The surface this binder covers is built mostly from loops, with a few strands alongside, and it mixes charged and polar groups with patches of hydrophobic side chains. It belongs to a Roadblock/LAMTOR2 domain-containing protein, and the binder is a minibinder of 94 residues.

Target sequence: MNLKSTPKIYNYLDGNGNKYIISNELIEYIPVKPSFSSSGVYNGGDYIKKEISEIQYNKLATSLNIAIKNKKCHIKNRVKMSGLIVIQEENKEKAYILSPGSEEISKIENLLKNMISN

Starting binder sequence: MVKLLSAEKNKDGYSNPPQEYPGGKSAPSIDFKFKINGKIRYLLLTKEGKGIIYVFYEFDPSKGSDVAIKSKKVLDDPEYKKALEIAIEYFKKQ

Every structure and binding outcome here is a computed prediction, and none comes from an experiment.

At the start, the binder's strands lie across target residues S39 to N43, I75 to M81 and P100, while a long binder loop reaches toward target L84, V86 and I97. Each design makes one mutation in the reference, meaning the best design so far, and the mutation is kept only if the design comes out ahead.

What does Y14E do to a binder loop whose tyrosine only brushes target R78, V79 and K80?

Prediction: Predicted binding is about the same. The glutamate finds no lasting partner, although its charge complements arginine and lysine. Opposite charges in the same neighbourhood do not necessarily pair up.

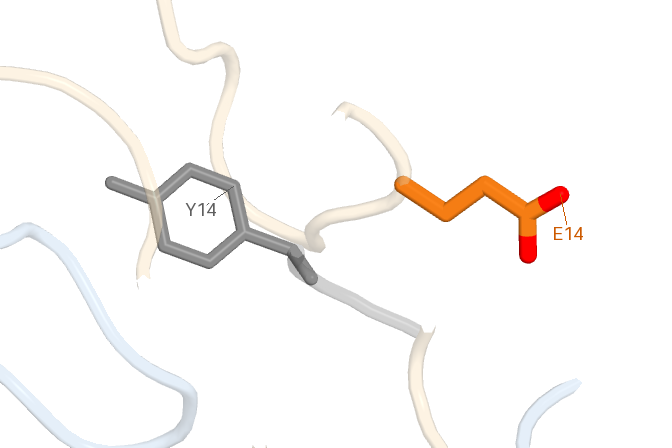
Y14E, with the old binder laid onto the new pose, the old side chain gray and the new one orange; target residues, blue in close-ups, are too distant to appear here. The close-ups each come from a single predicted structure, whose polar contacts are dashed; only those that persist from model to model count as bonds in the text.

Binder A27, also in a loop, rests against target N77. How does the much larger side chain of A27Y fare?

Prediction: The design comes out level with the reference. The tyrosine lies against target K76 and N77, and its backbone hydrogen bonds to N77, while contacts shift around binder Y14 and Y21. Covering such polar side chains may bury too little hydrophobic surface to matter.

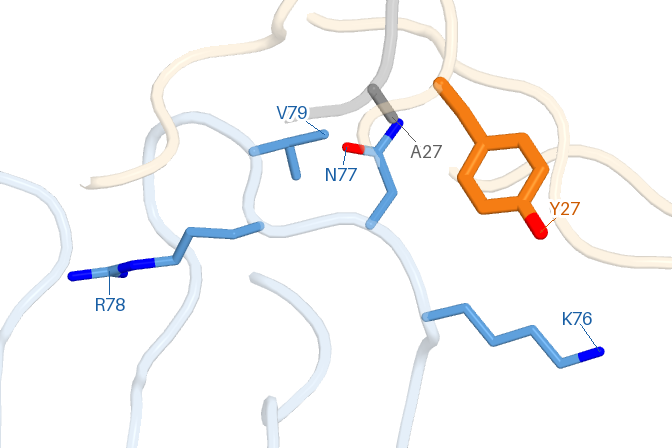
A27Y beside target K76, N77, R78 and V79.

What happens when P17I replaces a binder loop proline that sits against target G17 and Y42?

Prediction: Expected binding hardly changes. The isoleucine keeps neither contact, and binder Y21 trades target R78 for V86. The packing supplied by the proline appears to be dispensable.

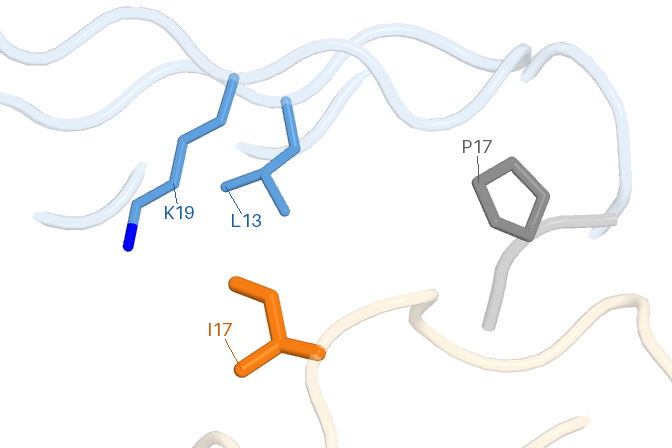
P17I with target L13 and K19, the old binder laid onto the new pose.

In the binder's fifth strand, A68 grazes target M81. What comes of adding a hydroxyl group with A68S?

Prediction: The mutation is predicted to leave binding much as it is. Serine grazes M81 just as alanine does, and binder P17 loses touch with target G17. This marginal position seems to accept either small side chain.

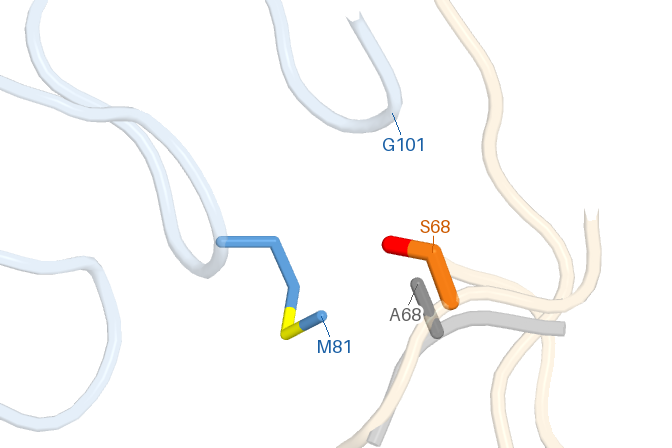
A68S near target M81 and G101.

Next door, binder V67 also makes only glancing contact with target M81. How does V67L compare?

Prediction: Predicted binding is stronger, and this design becomes the reference. The leucine itself still scarcely reaches M81. Elsewhere, binder L44 gains target P100, binder Y21 exchanges target R78 for L13, and binder P17 lets go of target G17. A small change in how the binder sits could be responsible, but the leucine's own contacts do not explain the gain.

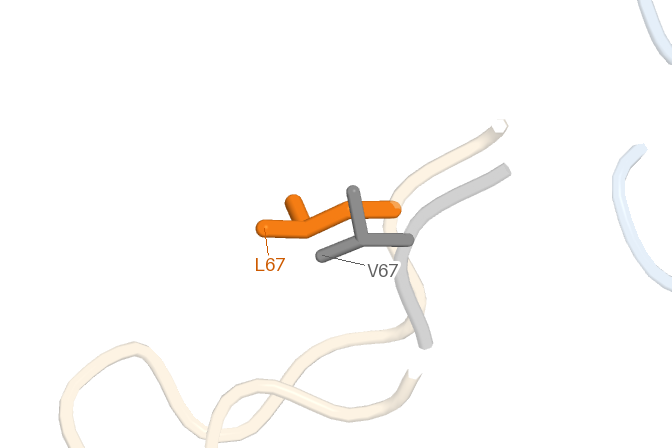
V67L, with no target residue near enough to be drawn.

Binder L44, in the third strand, nestles against target K80 and P100. What is the effect of L44Q, similar in size but polar?

Prediction: This is expected to be a far weaker binder. It cannot be placed reliably on the target, so there are no new contacts to read. Leucine probably suits the proline ring and the hydrocarbon stem of the lysine, where an amide would give up water without finding good partners.

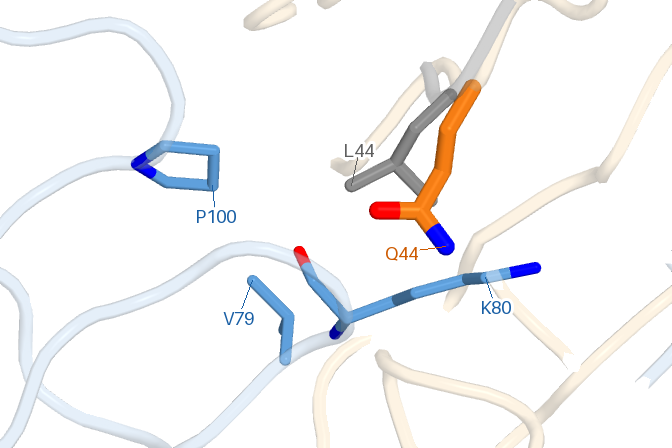
L44Q laid onto the earlier design's pose, with target V79, K80 and P100.

Binder D66, in the fifth strand, forms a salt bridge with target K80, hydrogen bonds to S39 and Y42, and touches Y42 and M81, while its backbone bonds to target N16. Where does D66M leave the design?

Prediction: It finishes about even with the reference. Methionine keeps the backbone bond and lies against target N16, Y42, K80 and M81. The side chain's polar bonds disappear, as does the packing of binder L44 against target P100 and of binder Y57 against target K80. The methionine's own packing plausibly offsets these losses.

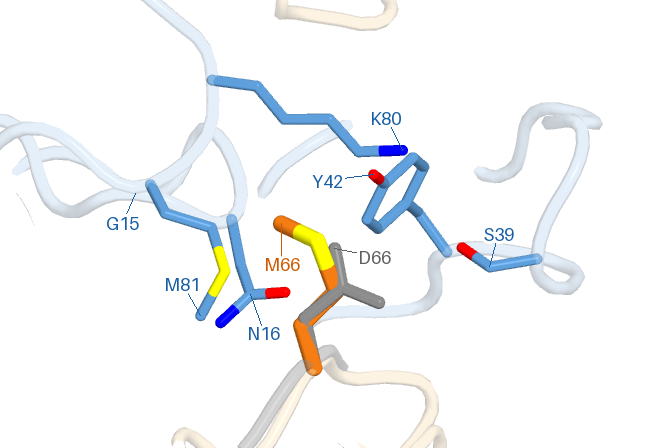
D66M among target N16, S39, Y42, K80 and M81.

From the fourth strand, binder Y57 hydrogen bonds to target K80 and leans on both K80 and M81. What follows from Y57R?

Prediction: The mutation is predicted to diminish binding sharply, and no trustworthy arrangement of the complex emerges. Arginine removes the aromatic ring and would bring a positive charge close to the target's lysine. Either change could be to blame, and this design cannot separate them.

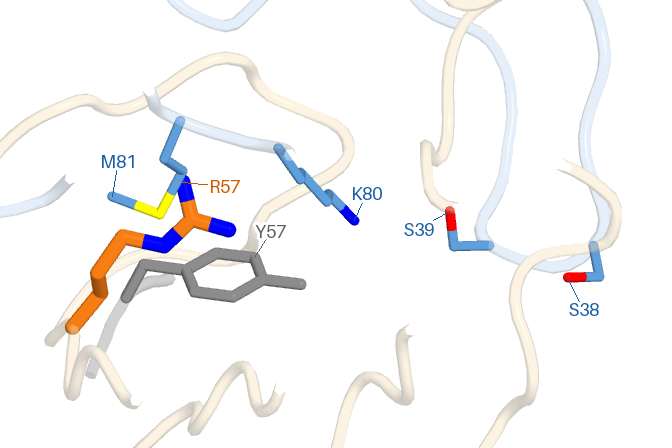
Y57R with target S38, S39, K80 and M81.

Back at binder L44, which contacts target K80 and P100, what does the large aromatic ring of L44W do?

Prediction: The design comes out far behind in the prediction, with its position on the target left uncertain. Tryptophan is hydrophobic but probably too bulky here. Taken with L44Q, this suggests that the site selects for both size and nonpolar character.

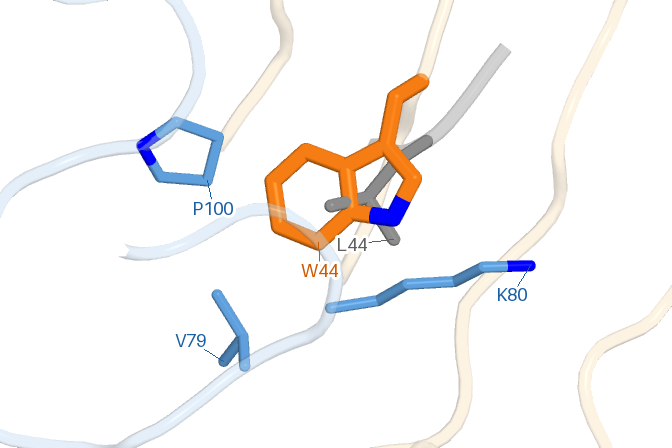
L44W beside target V79, K80 and P100.

In the reference, binder loop residue K25 only skims target N77. How does the design respond to K25W?

Prediction: Predicted binding is much weaker, and the binder settles into no dependable pose. The lysine's faint contact does not account for this. Tryptophan might crowd the neighbouring target loop or reshape the binder's own, but both ideas are conjecture.

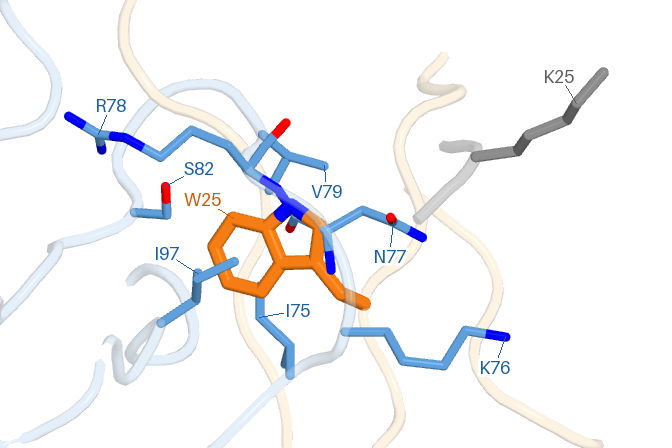
K25W laid onto the earlier design's pose, with target I75 to V79, S82 and I97.

Binder G51 lies in the fourth strand and has no regular contact with the target. What changes with G51K?

Prediction: The mutation is predicted to boost binding, so the reference now carries V67L+G51K. The lysine lightly touches target K72 and H74, while binder L44 gains target V79 and binder E48 gains packing against target K76. Glycine is flexible and generally a poor strand former, so replacing it may steady the sheet that presents those residues.

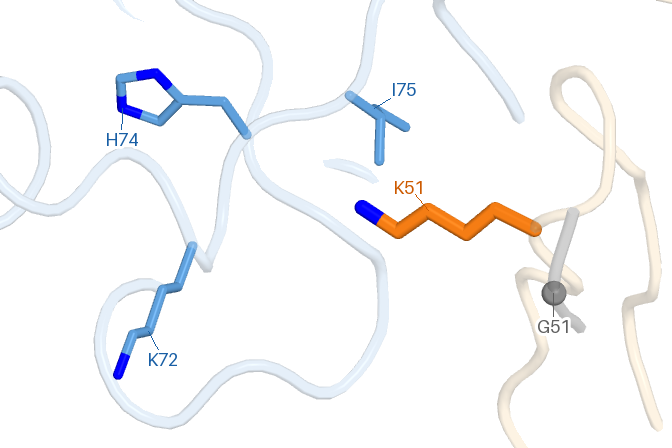
G51K near target K72, H74 and I75.

The binder's N16, a loop residue, touches target Y42 in the starting design but has no persistent partner in the current reference. What does N16I bring?

Prediction: Computed binding stays roughly where it is. Isoleucine likewise fails to engage the target, and binder I53 loses its contact with target I75. A hydrophobic side chain presumably offers little without a surface to rest on.

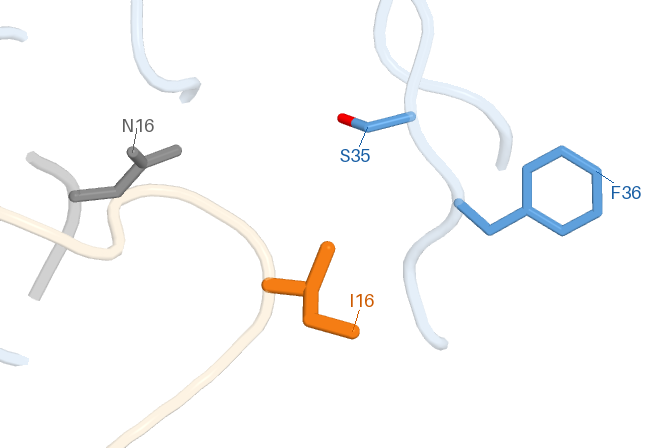
N16I with target S35 and F36, the old binder laid onto the new pose.

Binder Y54, in the fourth strand, just reaches target P100. How does Y54I turn out?

Prediction: The design is expected to be a weaker binder. Isoleucine makes no stable contact with the target, and binder V55 loses target M81. Binder K70 also loses its hydrogen bond to the backbone of target G101 and its salt bridge with E103. The tyrosine may therefore act as a support that holds other interface residues in place.

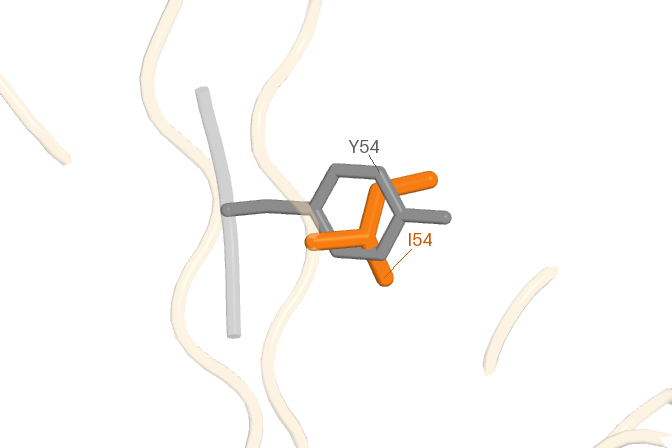
Y54I, with no target residue close enough to show.

In the second strand, binder D31 forms a salt bridge with target K80. What is the result of D31S?

Prediction: Modelled binding is essentially unchanged. Serine only brushes target S38 and K80. Binder A27 gains a backbone hydrogen bond with target R78, while binder L44 and Y57 lose packing against target V79 and K80, respectively. The bridge may be expendable because binder D66 is still there to balance the lysine's charge.

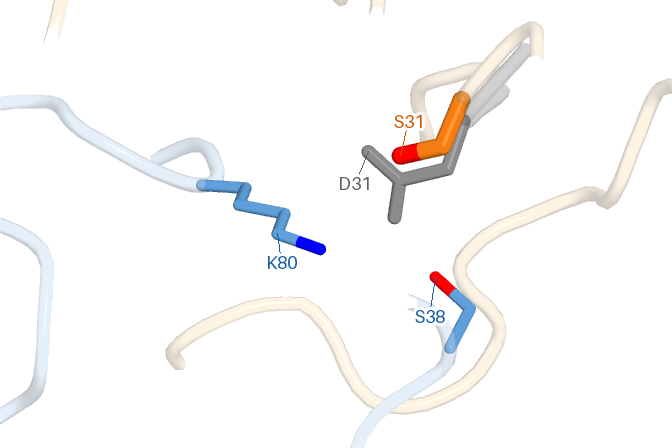
D31S beside target S38 and K80.

Binder K51 sits at the fringe of target K72 and H74. What happens when K51T makes it short and uncharged?

Prediction: The two designs are about tied, and the reference keeps its lysine. Threonine has no sustained target contact, though binder Q19 now meets target L13. Since threonine suits strands well, the tie suggests that the benefit at position 51 comes from replacing glycine more than from lysine's charge or reach.

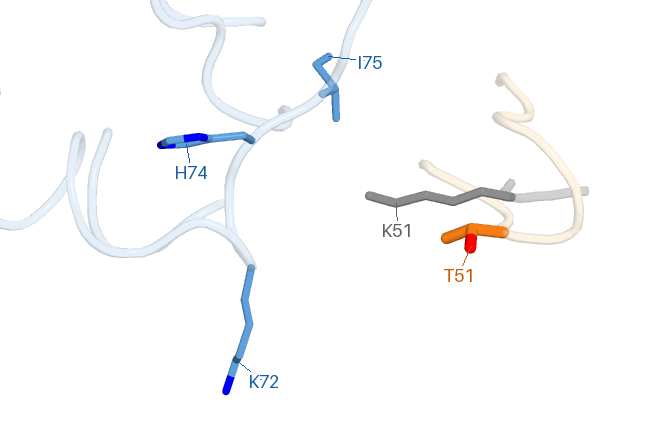
K51T near target K72, H74 and I75.

Binder G24, in the long loop, makes no consistent contact with the target. How does G24V fare?

Prediction: This design comes out ahead in the prediction and becomes the reference. Valine settles against target R78, L84 and I97. Nearby, binder Y21 gains contact with target L13 and E93, including a hydrogen bond to E93. The likely reason is that a compact nonpolar side chain covers the hydrophobic patch at L84 and I97 and helps anchor the loop.

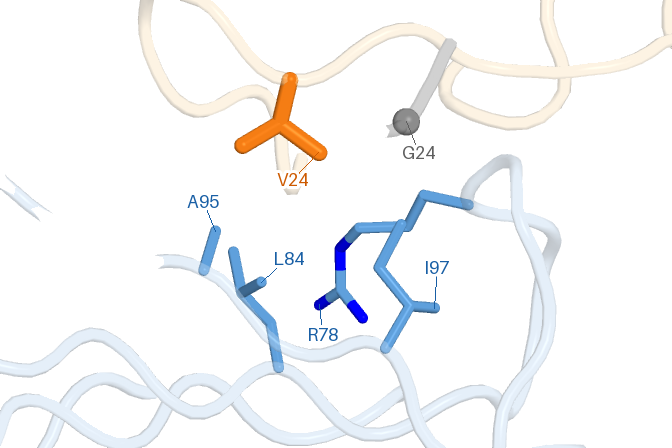
G24V with target R78, L84, A95 and I97, the old binder laid onto the new pose.

The best design overall is V67L+G51K+G24V, whose predicted binding is far stronger than that of the starting design.

Final binder sequence: MVKLLSAEKNKDGYSNPPQEYPGVKSAPSIDFKFKINGKIRYLLLTKEGKKIIYVFYEFDPSKGSDLAIKSKKVLDDPEYKKALEIAIEYFKKQ

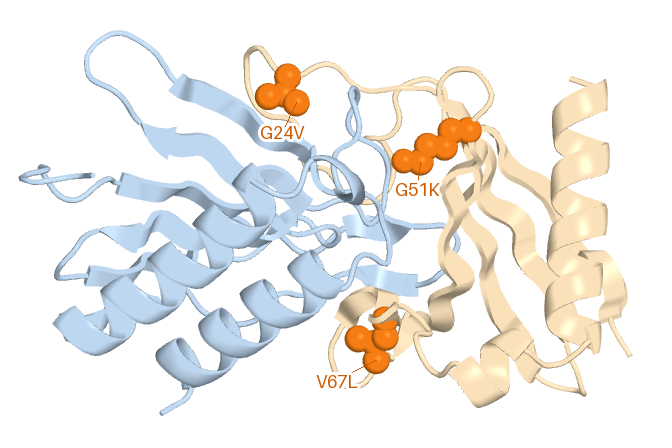
The whole final complex, with the target pale blue, the binder pale orange and the side chains that differ from the start as orange spheres.

Against this target, the predictions favor a binder that fits closely around target V79, K80 and M81. That calls for a medium-sized aliphatic side chain at binder position 44, where leucine far outperforms glutamine and tryptophan, and for tyrosine over arginine at 57. Binder D31 and D66 both pair with target K80, yet D31S and D66M are each tolerated alone. Binder E48, I53, V55 and F59 extend the modelled interface, though no design tests them.

The predictions also favor a compact hydrophobic residue such as valine at binder position 24, covering target L84 and I97 next to binder Y21. At binder positions with little direct contact, they prefer leucine to valine at 67, lysine or threonine to glycine at 51, and tyrosine to isoleucine at 54. They argue against polarity or bulk at 44, arginine at 57 and tryptophan at 25, and against assuming that a residue is free to change because it hardly meets the target.